The target is Cas2 from Thermovirga, a CRISPR-associated endoribonuclease. The site is one face of its beta sheet, together with an exposed edge strand and the neighbouring loops. The middle is aromatic and aliphatic, and the rim carries charges of both signs.

Target sequence: MRNKKEINTFIIYDVGQKRVPKVHKVLCSYMFWEQNSVFSGNISKGMLKKILYKLDVIIDTKCDCVYCYSLRYPYTLQVERWGKYSTRYSEIVRL

Starting design, an 86-residue minibinder: QRSSSEVDFRYRSNGKMAEYTIRSNGLEFLIRVEFVDGGLYLEVFHDNKLIIPLTVEDPEDMDERELRALMRVAAVLASRELRKLQ

The binder's fourth strand pairs with the target's edge strand at Tyr75 and Leu77, while its helix lies across target Phe10, Ile12, Tyr67 and Tyr69. All structures and binding outcomes here are computed by a model, not measured. Each step mutates the working design, meaning the best one so far.

## Step 1: L70H and R72Q

With L70H and R72Q, predicted affinity increases, and both mutations are kept. On the binder's helix, Leu70 simply rests against target Tyr69. His70 keeps that contact, adds a hydrogen bond to the tyrosine and reaches target Val79. Binder Gln72 stays against target Val38 but loses the arginine's hydrogen bond to Ser37. A ring that both packs and hydrogen-bonds plausibly suits a tyrosine neighbour, though neither mutation is tested alone.

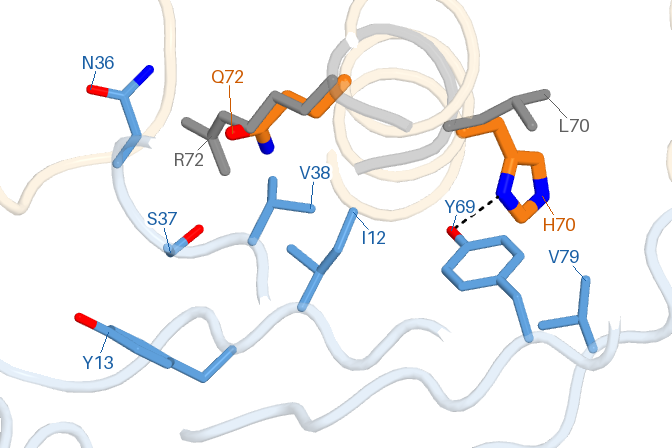
L70H and R72Q near target Tyr69, Val79 and Val38, with old side chains gray, new ones orange and target residues blue. The close-ups each come from a single predicted structure, whose polar contacts are dashed; a bond that most other predictions lack is treated as absent in the text.

## Step 2: A69M and S79R

A69M and S79R, both on the helix, are predicted to strengthen binding and join the working design. Binder Met69 covers target Ile12 and Tyr67 as alanine does, and extends to Asp14. Binder Ser79 has no steady partner, whereas Arg79 forms a salt bridge with target Glu34. Fuller packing, the new charge pair or both could be responsible.

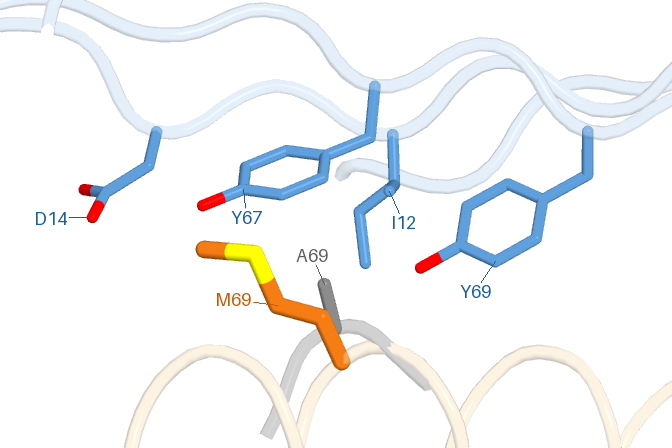
A69M beside target Ile12, Asp14, Tyr67 and Tyr69.

## Step 3: L54F and E57K

The variant with L54F and E57K is predicted to bind worse and is dropped. On the pairing strand, binder Phe54 meets the same target residues as leucine, Tyr75 and Leu77. Binder Lys57 preserves the backbone pairing but loses glutamate's hydrogen bond to target Gln78. The cost could come from the bulkier ring or the reversed charge.

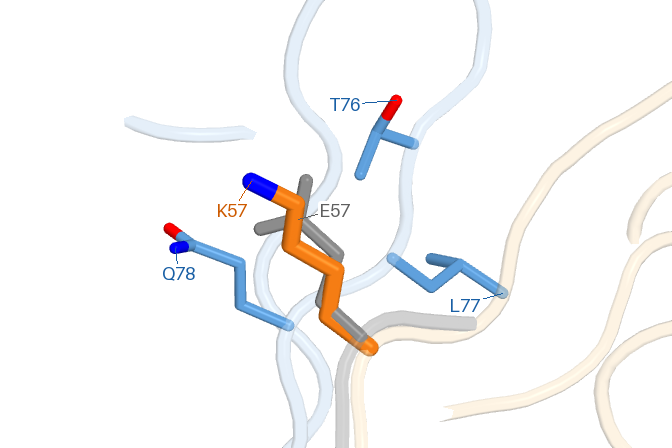
E57K alongside target Thr76, Leu77 and Gln78.

## Step 4: T21I and T55V

T21I with T55V leaves predicted affinity about the same, so neither is kept. Binder position 21 has no steady target contact either way. Binder Val55 adds packing against target Thr76 and retains threonine's hydrogen bonds to Tyr75 and Leu77. Those bonds use the backbone, which probably explains the tolerance.

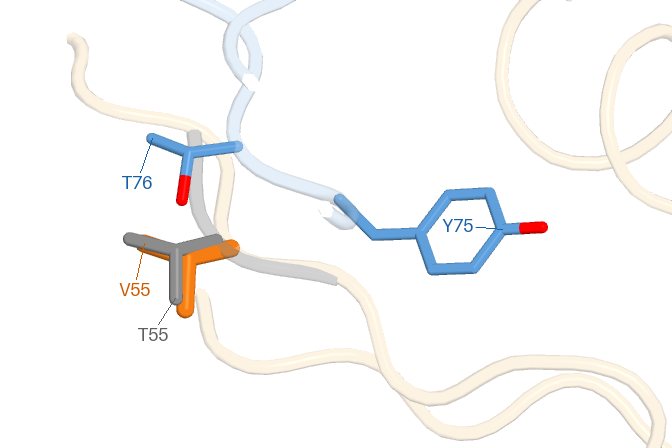
T55V next to target Tyr75 and Thr76.

## Step 5: M62V and R79K

Predicted binding holds level with M62V and R79K, and the working design stands. Binder loop residue 62 only grazes the target as methionine or valine. Binder Lys79 trades the salt bridge with target Glu34 for a hydrogen bond to Gln35, suggesting that this particular charge pair is replaceable.

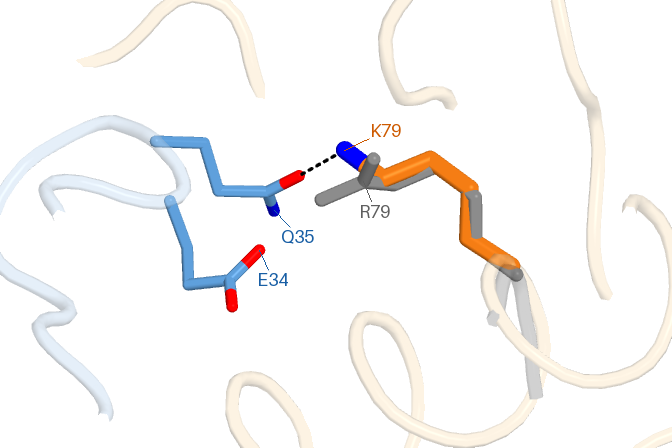
R79K near target Glu34 and Gln35.

## Step 6: L54F and D63L

Combining L54F with D63L decreases predicted affinity sharply, and the pair is discarded. Binder Phe54 again finds no new partners, while Leu63 in the loop gives up aspartate's hydrogen bond to target Ser86. The helix also loses contacts with target Tyr67, Leu71 and Val79, although it gains others. Phe54 now appears in two losing variants, which makes it suspect, but a greasy residue left without a partner at 63 may add to the damage.

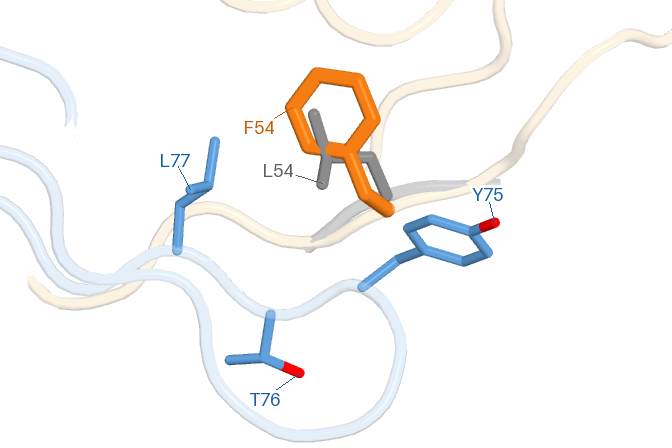
L54F against target Tyr75, Thr76 and Leu77.

## Step 7: D63Q and E66Q

D63Q and E66Q make no appreciable difference to predicted binding and are not adopted. Binder Gln63 loses the hydrogen bond to target Ser86. Binder Gln66 still lies against target Tyr67, but without glutamate's hydrogen bond to it or the salt bridge to Arg81. Losing the Ser86 bond therefore seems insufficient to explain step 6.

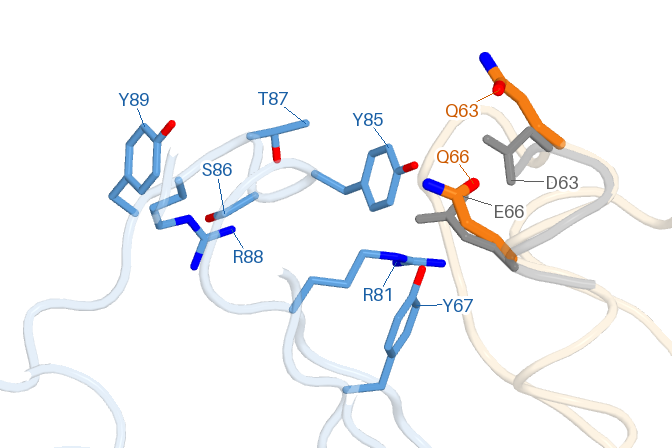
E66Q and D63Q with target Tyr67, Arg81 and Ser86.

## Step 8: S24N and M69Y

By the model, the S24N and M69Y variant is about as likely to bind as the working design, which stays. Binder Asn24 hydrogen-bonds to target Gln35 just as serine does. The binder's new tyrosine covers the same patch as methionine and adds a hydrogen bond to target Asp14, while binder Arg79 loses its salt bridge. There appears to be room for a ring here, with no net benefit.

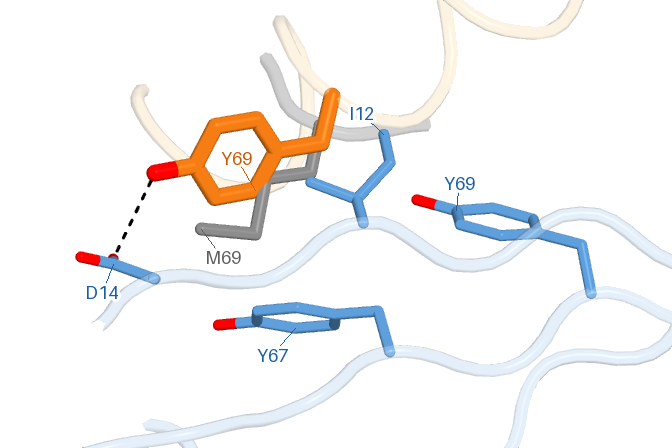
M69Y among target Ile12, Asp14, Tyr67 and Tyr69.

## Step 9: M62E and E66D

Predicted affinity is essentially unchanged by M62E and E66D, so both are left behind. Binder Glu62 has no steady contact where methionine had a glancing one. Binder Asp66, though shorter than glutamate, still hydrogen-bonds to target Tyr67 and pairs with Arg81, so either acid seems to serve.

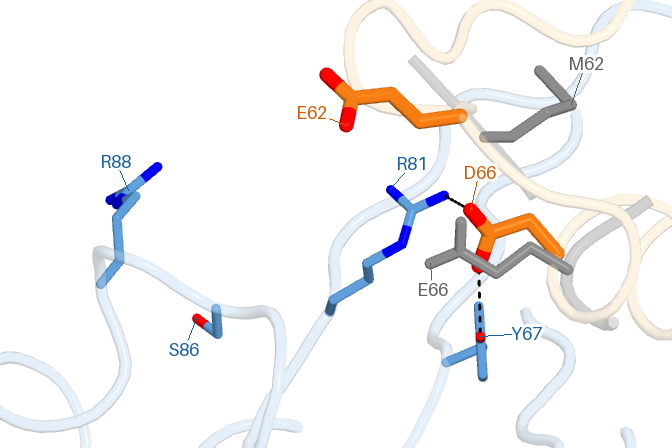
E66D and M62E near target Tyr67, Arg81, Ser86 and Arg88.

## Step 10: P53A and M69E

P53A and M69E are predicted to weaken binding greatly and are rejected. Binder residue 53 only brushes target Tyr75, before and after. Binder Glu69 keeps methionine's contacts with target Ile12 and Tyr67, but brings a negative charge close to Asp14. Repulsion between the acids is the likeliest cause, although an effect of removing the proline cannot be excluded.

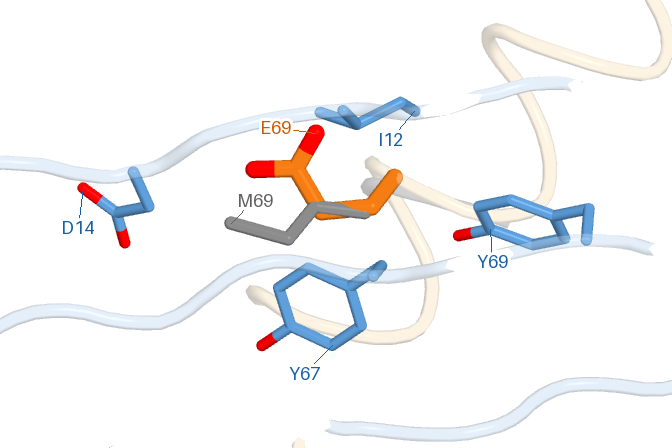
M69E beside target Ile12, Asp14 and Tyr67.

## Step 11: T55L and Q72I

With T55L and Q72I, predicted binding stays about where it is, and so does the working design. Binder Leu55 behaves like the earlier valine, keeping the backbone bonds and touching target Thr76. Binder residue 72 moves from target Val38 to Ile12, and the strand loses its contacts with target Val79. Extra hydrophobicity at these two positions brings no evident reward.

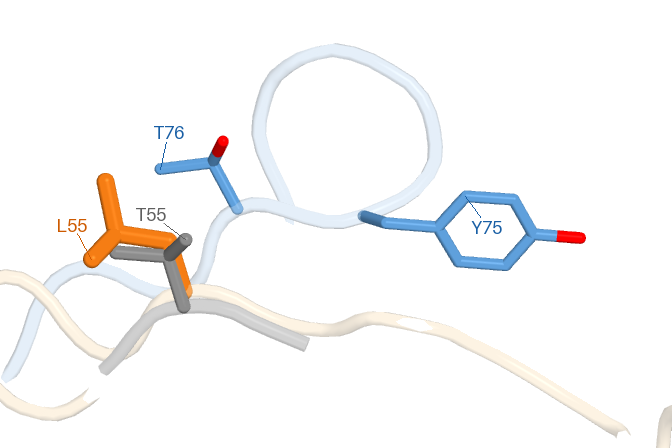
T55L next to target Tyr75 and Thr76.

## Step 12: L54M and L77F

L54M plus L77F is predicted to bind about equally well and is not taken up. Binder Met54 reproduces leucine's contacts. On the helix, binder Phe77 keeps target Phe10 and Leu71 but exchanges target Leu77 for Tyr75, which loses its hydrogen bond to binder Glu81. It looks like an even trade.

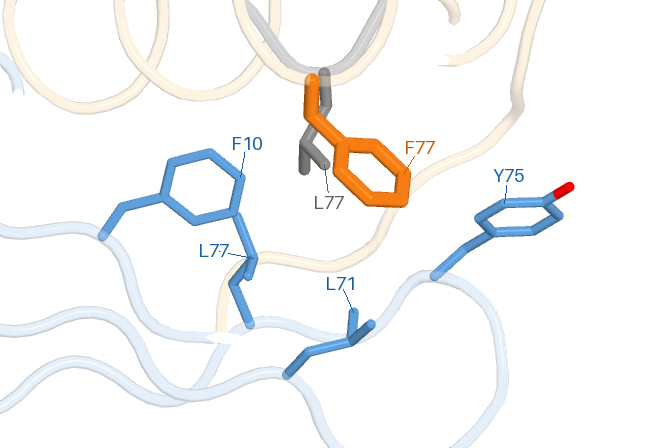
L77F among target Phe10, Leu71, Tyr75 and Leu77.

## Step 13: D63E and L77D

Little changes in predicted affinity with D63E and L77D, and neither carries forward. Binder Asp77 holds on to target Phe10 but loses target Leu71 and Leu77, and binder Glu63 lets go of target Ser86. An acid on a hydrophobic patch would normally be costly. New contacts from binder Glu60 to target Ser86 and Thr87 may compensate, but the contacts do not fully explain this result.

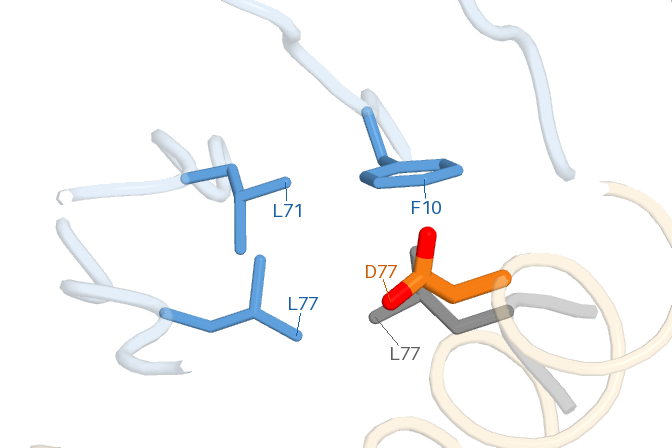
L77D facing target Phe10, Leu71 and Leu77.

## Step 14: L54V and V76I

L54V and V76I make the binder more likely to bind, by the model, and this becomes the working design. Binder Val54 retains target Tyr75 and Leu77 with a smaller side chain. On the helix, binder Val76 touches only target Glu34 and Gln35, while Ile76 also reaches Phe10 and Val38. The extra carbon plausibly fills space beside the hydrophobic centre, though the two mutations cannot be separated.

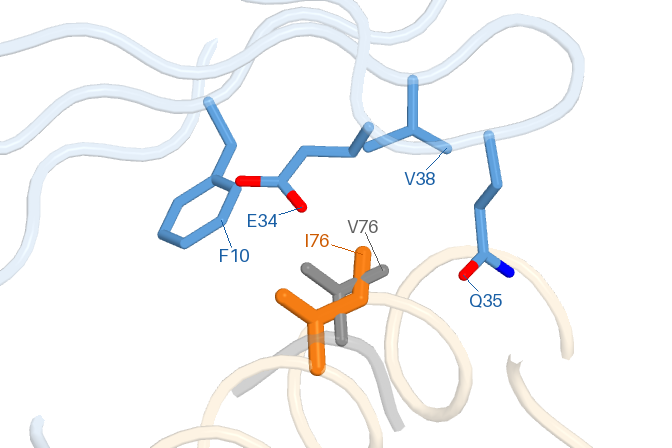
V76I with target Phe10, Glu34, Gln35 and Val38.

## Step 15: N25Q and V73I

N25Q and V73I have no clear effect on predicted binding and are set aside. Binder Gln25 turns a marginal loop contact into a hydrogen bond with the backbone of target Glu34. Binder Ile73 adds target Ile12 to valine's partners, Phe10, Tyr69 and Leu77. Valine may already fill this spot adequately.

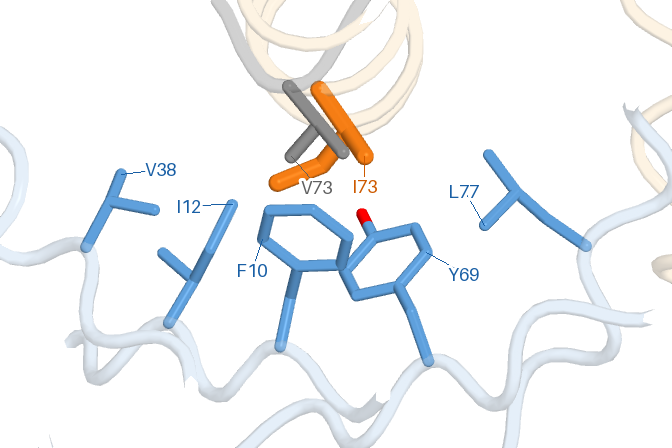
V73I over target Phe10, Ile12, Tyr69 and Leu77.

## Step 16: E57I and E66D

After E57I and E66D, predicted affinity is much the same, and the working design is retained. Binder Glu57 by now forms a salt bridge with target Arg72. Isoleucine gives that up but keeps the packing against target Thr76 and the backbone bonds to Leu77 and Val79. Binder Asp66 again matches glutamate's contacts. The salt bridge at 57 appears dispensable.

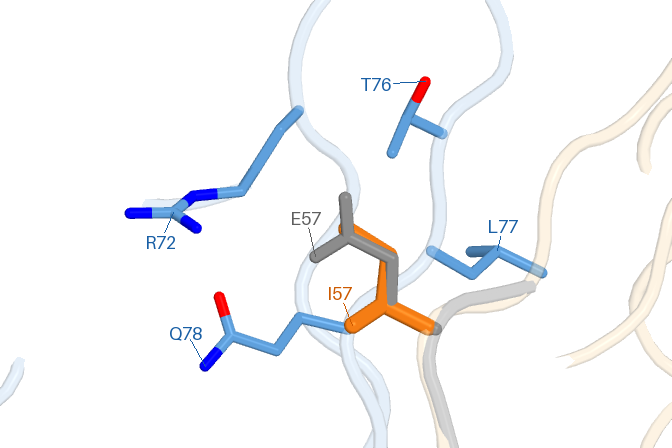
E57I near target Arg72, Thr76, Leu77 and Gln78.

## Step 17: E57S and D58Q

Predicted affinity decreases with E57S and D58Q, so both are dropped. Binder Ser57 keeps only the backbone bond to target Leu77, losing Arg72, Thr76 and Val79. Binder Gln58 loses aspartate's packing against target Val79 and its salt bridge to Arg81. Compared with step 16, this suggests that the end of the strand comes loose, through either mutation or both.

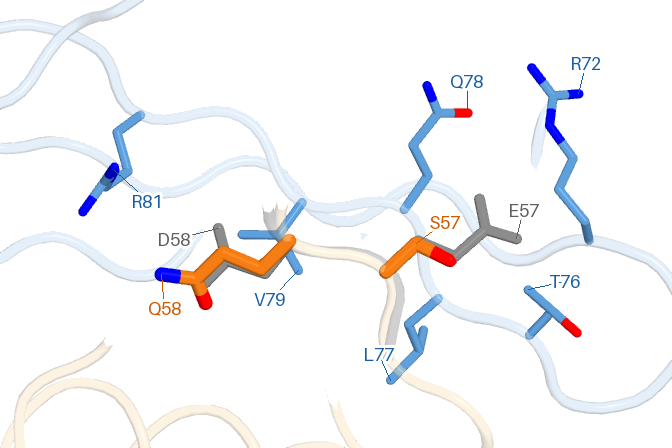
E57S and D58Q along target Arg72, Thr76, Val79 and Arg81.

## Step 18: P59M and H70I

P59M with H70I is predicted to weaken binding and is not kept. Binder Met59, in the loop, settles against target Val79, which proline only skims. Binder Ile70 still touches target Tyr69, but lacks histidine's hydrogen bond to it and its contact with Val79. The binder shifts position, and its strand loses contacts with target Val79 and Arg81. Together with step 1, this points to a useful role for His70, though the lost proline may matter too.

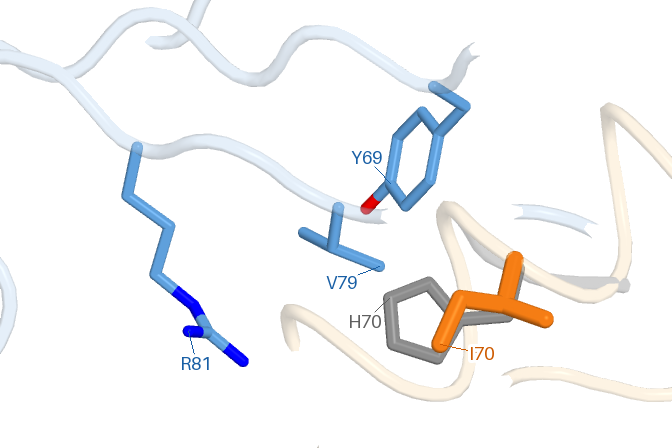
H70I beside target Tyr69, Val79 and Arg81.

## Step 19: E57W and M62Y

E57W and M62Y leave predicted binding roughly unchanged and are not adopted. Binder Trp57 swaps side-chain contacts with target Arg72 and Thr76 for Gln78, with the backbone pairing intact. Binder Tyr62, like methionine, hardly reaches target Arg81. Position 57 seems able to take considerable uncharged bulk.

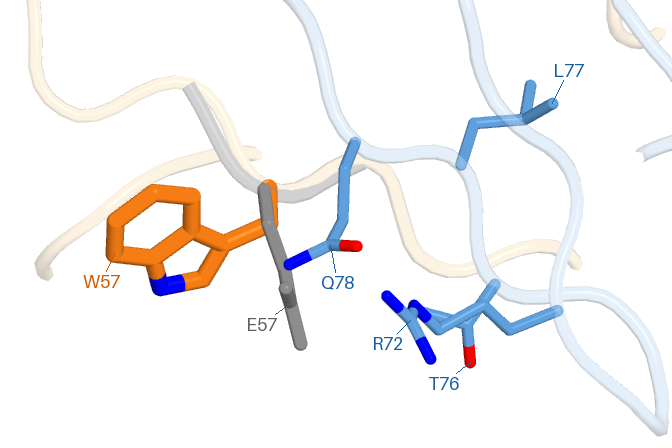
E57W near target Arg72, Thr76, Leu77 and Gln78.

## The best design and what the target wants

The overall best is the design from step 14, carrying L54V, A69M, L70H, R72Q, V76I and S79R. It is predicted to bind far better than the start, and its interface is modelled with confidence.

Final sequence: QRSSSEVDFRYRSNGKMAEYTIRSNGLEFLIRVEFVDGGLYLEVFHDNKLIIPVTVEDPEDMDERELRMHMQVAAILARRELRKLQ

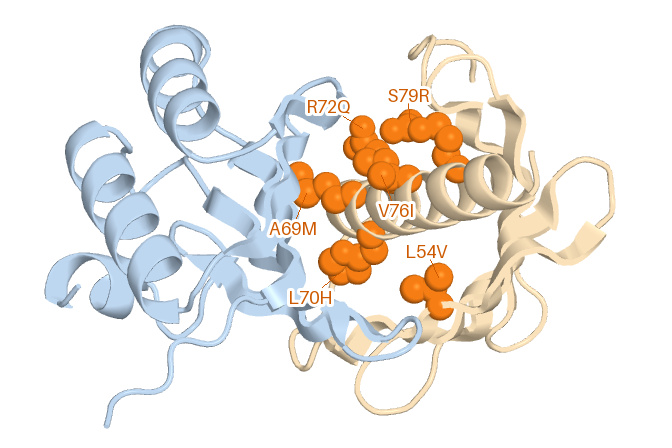
The final complex, with the target pale blue, the binder pale orange and side chains that differ from the start as orange spheres.

The predictions favor a strand paired along the target's edge and a helix covering its sheet. Binder positions 55 and 57 supply backbone bonds to target Tyr75, Leu77 and Val79, and accept several side chains. Position 54 does well with valine, leucine or methionine, and Asp58 ties the strand's end to target Val79 and Arg81.

On the binder's helix, the favored set is a long, uncharged residue at 69, histidine at 70 against target Tyr69, and aliphatic residues at 73 and 76 around target Phe10. Polar residues at 72 and 79 meet the rim, but these positions tolerate substitution, as do 62, 66 and, surprisingly, 77.

The predictions argue most strongly against an acid at binder position 69, next to target Asp14, and against binder Phe54 combined with Leu63. They also disfavor Phe54 with Lys57, and changes that detach the strand from target Val79 and Arg81 together. Since every mutation is made as part of a pair, these single-position preferences remain inferences.